# Fitting a two-helix minibinder to ribosomal protein uL10

A lysine stands at the edge of a long, leucine-rich surface on our target, the large ribosomal subunit protein uL10 from Candidatus Nealsonbacteria. It offers a binder both a greasy stem and a charged tip.

Here is the target: MPLTKKRKQNIVESLKSKFEKQKSIIFLDYCGLKVKDTLNLRKKMKEQGCELKIAKKTLLGLILDGSGQGMKEKVKKLPGQIAIGFGYEDEVMPFKISGDFSKTNTNVKVLGGILSTKKDEFLSSEQAIVLSQLPSKKELLAKLVGSMKSPISGFVNVLGGNLKGLLRVLSQIKS

And here is the 77-residue starting minibinder: GEEARRRFWEEPRAFLEAKRREVAADEAELDGYKEEARRMGKPPKKALTMILAAEVHIRQLYEVIDRLLAVVNAKLA

Predicted structure:
Amino acid sequence: MPLTKKRKQNIVESLKSKFEKQKSIIFLDYCGLKVKDTLNLRKKMKEQGCELKIAKKTLLGLILDGSGQGMKEKVKKLPGQIAIGFGYEDEVMPFKISGDFSKTNTNVKVLGGILSTKKDEFLSSEQAIVLSQLPSKKELLAKLVGSMKSPISGFVNVLGGNLKGLLRVLSQIKS
Amino acid sequence: GEEARRRFWEEPRAFLEAKRREVAADEAELDGYKEEARRMGKPPKKALTMILAAEVHIRQLYEVIDRLLAVVNAKLA
Repeated sequence: MPLTKKRKQNIVESLKSKFEKQKSIIFLDYCGLKVKDTLNLRKKMKEQGCELKIAKKTLLGLILDGSGQGMKEKVKKLPGQIAIGFGYEDEVMPFKISGDFSKTNTNVKVLGGILSTKKDEFLSSEQAIVLSQLPSKKELLAKLVGSMKSPISGFVNVLGGNLKGLLRVLSQIKS
Repeated sequence: GEEARRRFWEEPRAFLEAKRREVAADEAELDGYKEEARRMGKPPKKALTMILAAEVHIRQLYEVIDRLLAVVNAKLA
């Protein structure tokens, strides 16, 4: 069904509000995803303080007009049919949910993303995938609480392991 | 007793504060890599990706540690 001008305006206003409130955004190509699987992904997003929305690239272009140089163009060049995962509570969560979902559903492809701390920077697909591999705040909370209930020596390295690993890779690139 | 309660919560507080100092030291190391990347003009893409992931992870760690410290400090108040 074609969208009326009023309906397009309502969608743009709704999306603008979400872009202002989000901590992070993931862009997905959902071409070929069955309706049942789309509803499952939407449910998983909602359960974790996220939201999945489908929007045409032209409407996204209207929302991104005031963004950093190249952002609108990068989003308009994205292939396929675009779904947007908004993360409101945990900036890693839309990436984790989408990354996990794409492992079991080859029709979903991670296209990139935006972090609210870097609103003028479009994250590449590769960067979004690396973010999907980080633990969530919920996982970190559980690990910290578990460490406080157990002998300290066994769990200290687990808590800092991801960060120290990232720094080790960085040191090897520079040396 | 009150003494037992303070000792029970002071150990978690000390642990979380030490962890926070570890994250701050790692953040300082990352700041050095970010400065090096800025001076290069065209840093390797892998370096930029790892810097991004480390920045996000540092934010996560601070948020979780500070949330737990707020709970522990409320218990000690």

That lysine is target Lys137. The binder's second helix ran past it, while its first lay along the target's C-terminal region. Every structure and outcome here was computed, and no affinity was measured. Each design was built on the current lead, the best so far, and compared with it.

## Along the second helix

The first design combined I51N, L52S and R59H, and its predicted affinity was far lower. Binder Ile51 had touched target Leu170, Leu52 had nestled against target Leu123 and Leu131, and Arg59 had paired with target Glu91. No reliable complex emerged, so we can only infer that losing nonpolar surface, positive charge or both was costly.

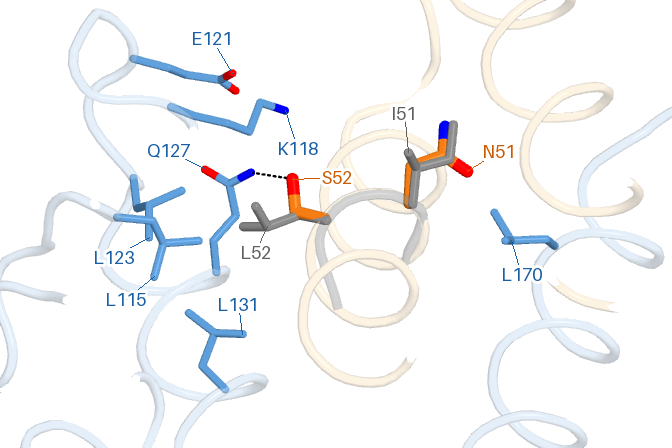
L52S and I51N near target Leu123, Leu131 and Leu170, with old side chains gray, new ones orange and target residues blue. In every panel, a dashed line is a polar contact in that particular model; the text goes by what most predictions agree on, which may be fewer bonds.

Next, F15S, Y33L and Q60W were predicted to impair binding severely. The binder gave up rings that had covered target Met148 and Leu167, and put a bulky indole where Gln60 had hydrogen-bonded to the backbone of target Pro135. Its placement was too uncertain to assign blame.

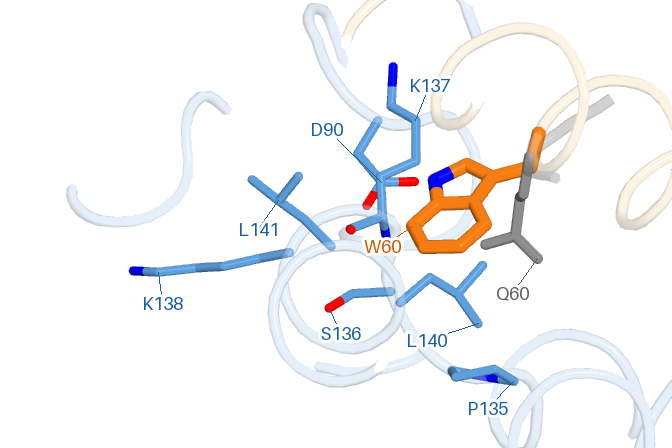
Q60W laid onto the earlier design's pose, near target Pro135, Lys137 and Leu140.

K46V, L52F and L68F were also expected to hurt greatly. Binder Lys46 had rested on target Ile173, and Leu68 on target Leu141 and Leu144. Phenylalanine is wider and stiffer than leucine and may have fitted poorly, but there was no trustworthy pose to check.

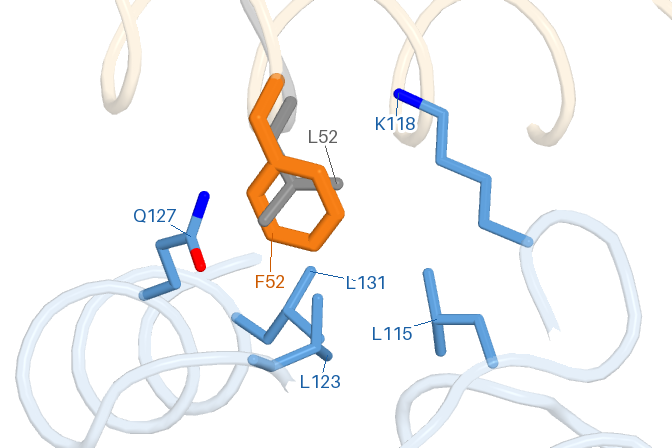
L52F among target Leu115, Leu123 and Leu131.

With A37D, P44W and V56W, predicted affinity was again much lower. Binder Ala37 had only grazed the target and loop residue Pro44 had met target Ile173, while Val56 sat among target Glu91, Leu131 and Leu134. Tryptophan could have overfilled that space, though the new contacts were unresolved.

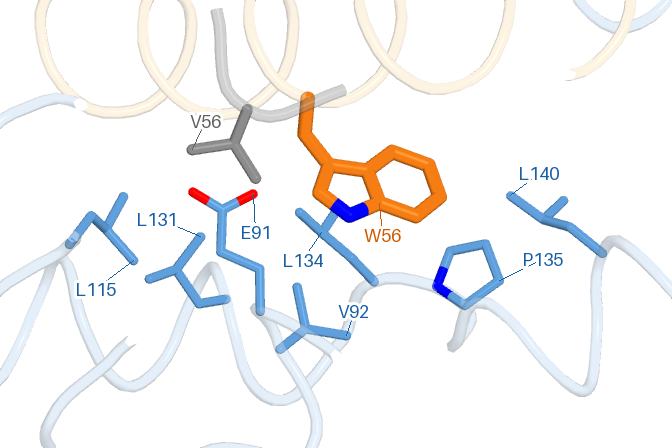
V56W beside target Glu91, Leu131 and Leu134.

L30A, V56F and R59L were predicted to be strongly deleterious. They shortened a side chain touching target Leu167, enlarged binder position 56 and removed the charge facing target Glu91. This complex could not be placed reliably either, and the starting design remained the current lead.

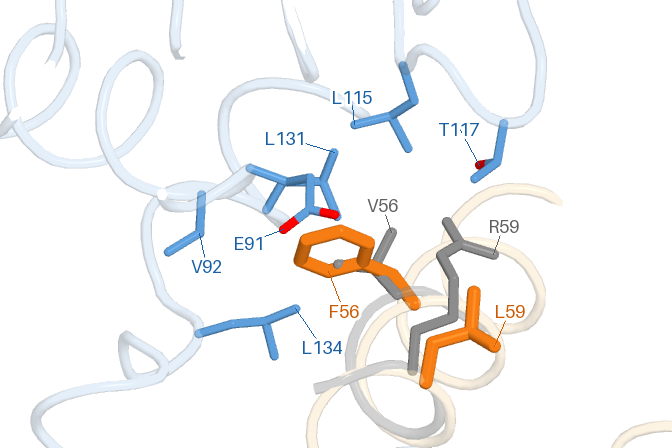
V56F and R59L near target Glu91, Thr117 and Leu131.

## The target's loops

E11K, E29M and Q60N were predicted to improve binding. Binder position 11 made no lasting contact either way, and Met29 touched target Leu167 as glutamate had. The shorter Asn60 stayed against target Lys137 but traded the hydrogen bond to Pro135 for one to target Asp90. Binder Glu63 also gained a salt bridge with target Lys23. That polar rearrangement is a plausible cause, though no edit was isolated. All three were carried forward.

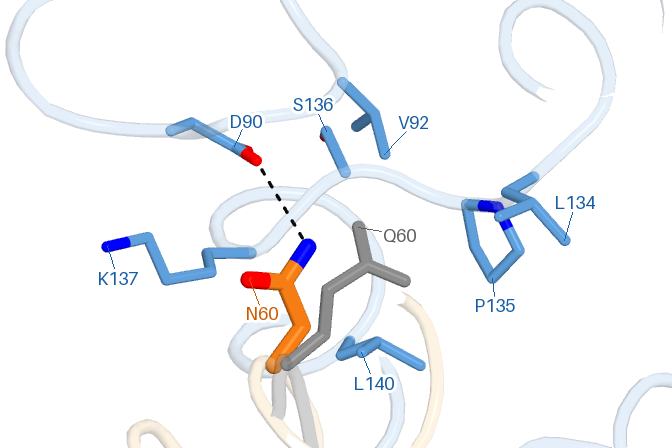
Q60N among target Asp90, Pro135 and Lys137.

Then came K19Q and M29E, and predicted affinity was higher again. Binder Lys19 had leaned on target Phe155 and Leu159, whereas the neutral glutamine hydrogen-bonded to the backbone of target Val156. Restored Glu29 still touched target Leu167, and binder Glu22 gained a salt bridge with target Lys164. An amide may suit that oily loop better than a charge. This design became the current lead.

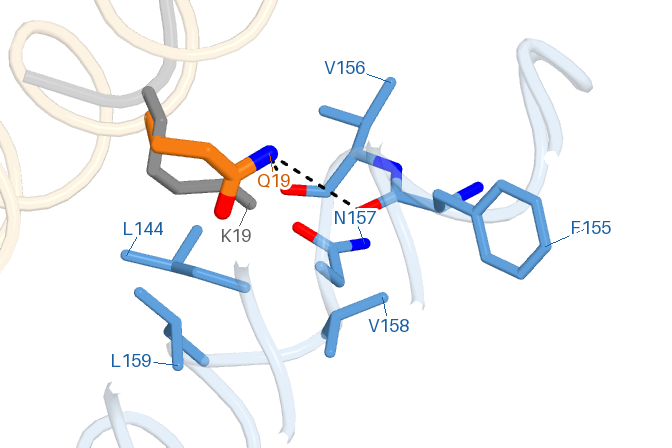
K19Q beside target Phe155, Val156 and Leu159.

## The target's C-terminal helix

E29A with Y33V was expected to hurt. Both binder positions faced target Leu167. Alanine lost that contact, while valine met target Leu166 and Leu167 but no longer reached Leu170 or Ser171. Both salt bridges to target Lys164 also vanished, suggesting that the smaller side chains let the first helix shift.

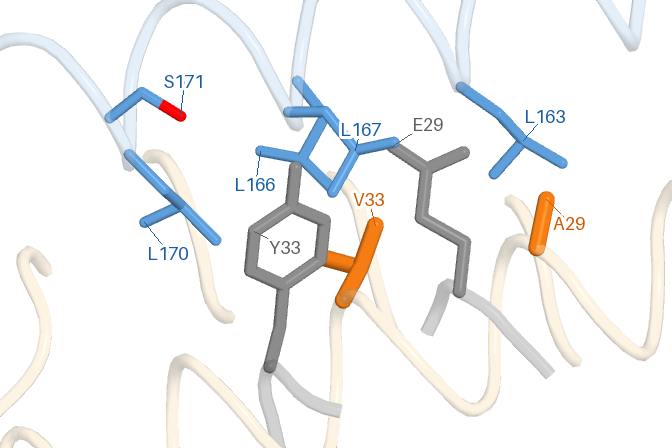
Y33V and E29A facing target Leu167, Leu170 and Ser171.

For D26W, P44F and A47T, predicted affinity was far lower. Binder Trp26 spread over target Gly160, Leu163, Lys164 and Leu167, but could not replace aspartate's salt bridge to the lysine. Phe44 lost proline's contact with target Ile173, which Thr47 still touched. Broader coverage apparently did not repay those losses.

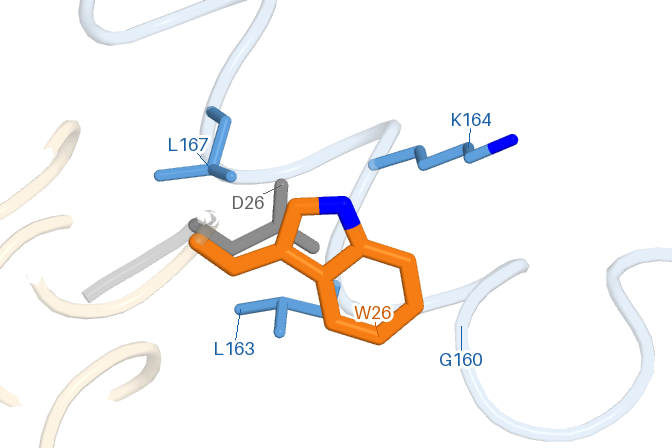
D26W against target Gly160, Leu163, Lys164 and Leu167.

M50L and A53I were predicted to impair binding sharply. Binder Leu50 kept target Val169 and Leu170 but lost Val130. Ile53 added target Val130 and Leu131 to alanine's partners, Leu134 and Leu166, while binder Leu52 lost target Gln127 and Leu131. The larger residue may have wedged its neighbour away. The current lead stood.

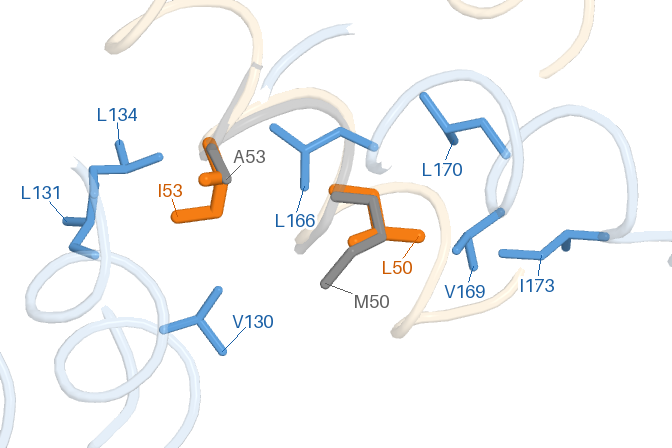
A53I and M50L among target Val130, Leu134, Leu166 and Leu170.

## Around target Lys164 and Lys118

E22L, D26R and L52F were predicted to be deleterious and were dropped. Binder Leu22 left the interface and Arg26 touched only target Leu163, so target Lys164 lost both acidic partners and gained a potentially repulsive neighbour. Binder Phe52 kept most of leucine's contacts but lost target Lys118.

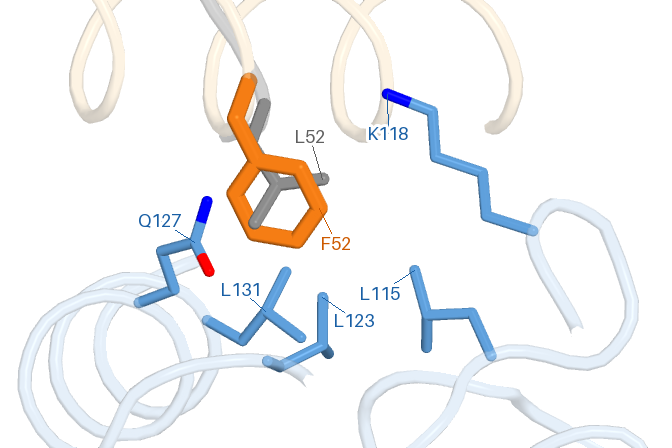
L52F near target Lys118, Leu123 and Leu131.

The pair E22A and E55G was predicted to be neutral. The binder's salt bridges from Glu22 to target Lys164 and from Glu55 to target Lys118 both disappeared. They seemed dispensable, perhaps because water competes well for such charges, which makes Asp26 look like the lysine's more important partner. Neither edit was kept.

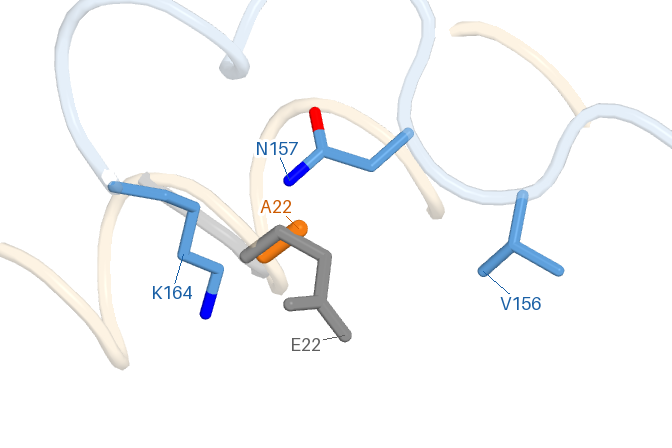
E22A near target Val156, Asn157 and Lys164.

A47L, A53L and E55V gave a much lower predicted affinity. Binder Leu47 still touched target Ile173, and Val55 lost a bridge that had just seemed expendable. Leu53 reached target Val130 and Leu131 but left Leu134, while binder Thr49 and Met50 both lost Val130. Crowding at position 53 was again a reasonable suspect, and the current lead was unchanged.

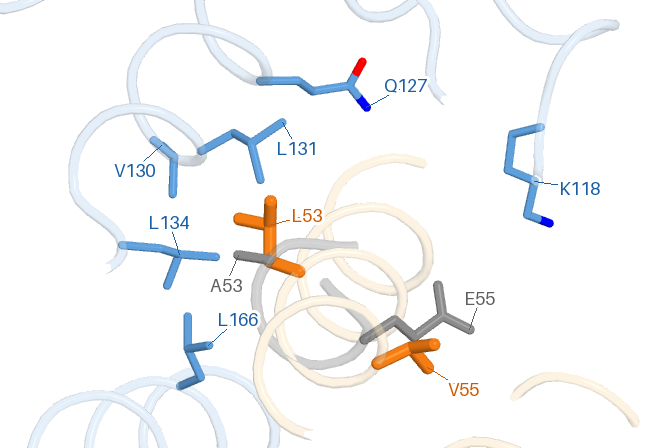
A53L and E55V near target Lys118, Val130 and Leu131.

## Around target Ser171 and Lys137

Y33H, K46R and R67E were expected to help. Binder His33 kept target Leu170 and Ser171 while releasing Leu167, and Arg46 met target Ile173 as lysine had. Arg67 had lacked a steady partner, but Glu67 formed a salt bridge with target Lys137, joining binder Glu63. That charge reversal is an attractive explanation, although it was never tested alone. All three edits entered the current lead.

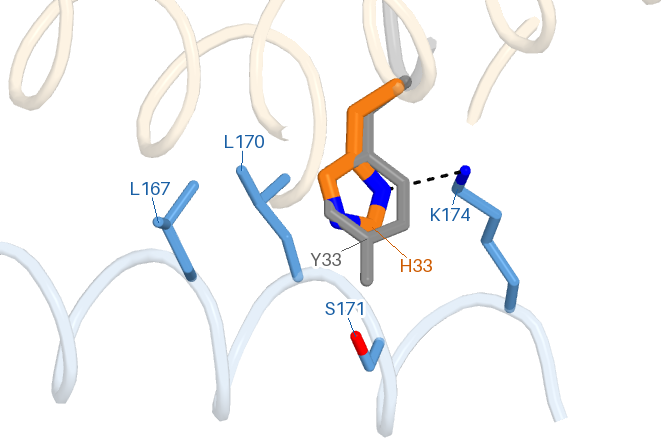
Y33H beside target Leu167, Leu170 and Ser171.

## The patch beside target Glu91

M50I and V56H were predicted to be strongly deleterious. Binder Ile50 exchanged target Val130 for Leu166. His56 kept valine's partners and added a hydrogen bond to target Glu91, yet the binder's links to target Asp90 and Lys23 broke. A branched residue at 50 or a larger, polar one at 56 may have unseated the helix.

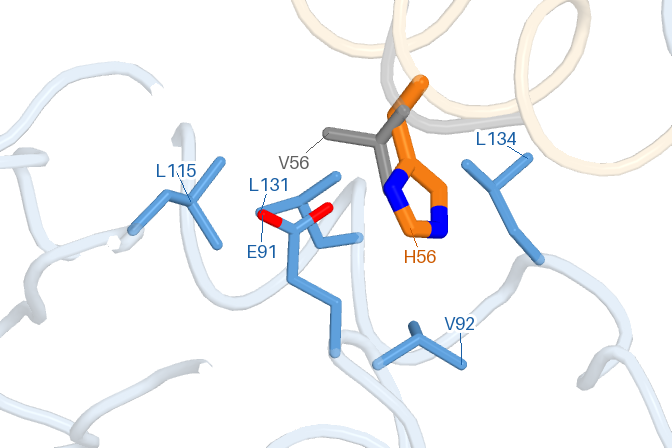
V56H among target Glu91, Leu131 and Leu134.

E29A, L52F and R59Y, made on the same lead, were expected to hurt badly. Binder Ala29 now only brushed target Leu167, and Phe52 added target Leu115 to leucine's contacts. Tyr59 lost arginine's salt bridge to target Glu91 and its hydrogen bond to Thr117, a plausible cost that could not be separated from the other edits.

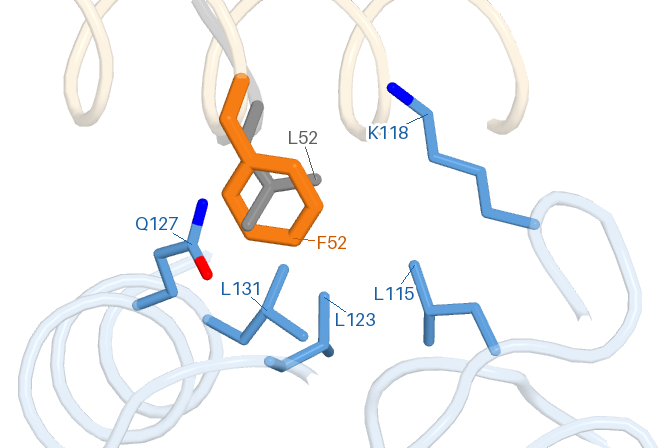
L52F surrounded by target Leu115, Lys118, Leu123, Gln127 and Leu131.

## The whole interface

The best design carried E11K, K19Q, Y33H, K46R, Q60N and R67E. Its interface was modelled with confidence, and its predicted binding was far better than the starting design's.

Its sequence was: GEEARRRFWEKPRAFLEAQRREVAADEAELDGHKEEARRMGKPPKRALTMILAAEVHIRNLYEVIDELLAVVNAKLA

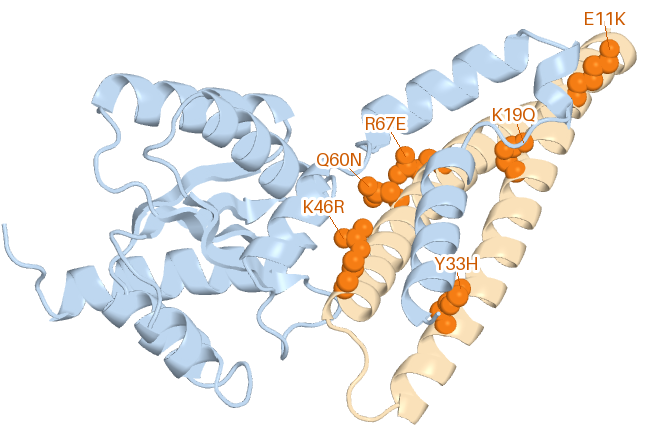
The final complex, with the target pale blue, the binder pale orange and side chains that differ from the start as orange spheres.

So what did this target want? The predictions favored a closely fitted nonpolar core on the binder's second helix: flexible Met50, leucine at 52, and small Ala53 and Val56, with Leu61, Val64 and Leu68 continuing along the target's leucines. On the first helix, they favored Phe15 and Leu30 against nonpolar surface, and a ring at 33 that reached target Leu170 and Ser171.

Around that core, they favored matched polar partners: binder Asp26 for target Lys164, Arg59 for Glu91, Asn60 for Asp90, Gln19 for the Val156 backbone, and glutamates at 63 and 67 for Lys137.

They disfavored designs that enlarged binder positions 52, 53 or 56, or replaced Asp26, Met50 or Arg59. Because edits came in groups, these remain inferences, but extra bulk in the core repeatedly came with lower predicted affinity, even when it made new contacts.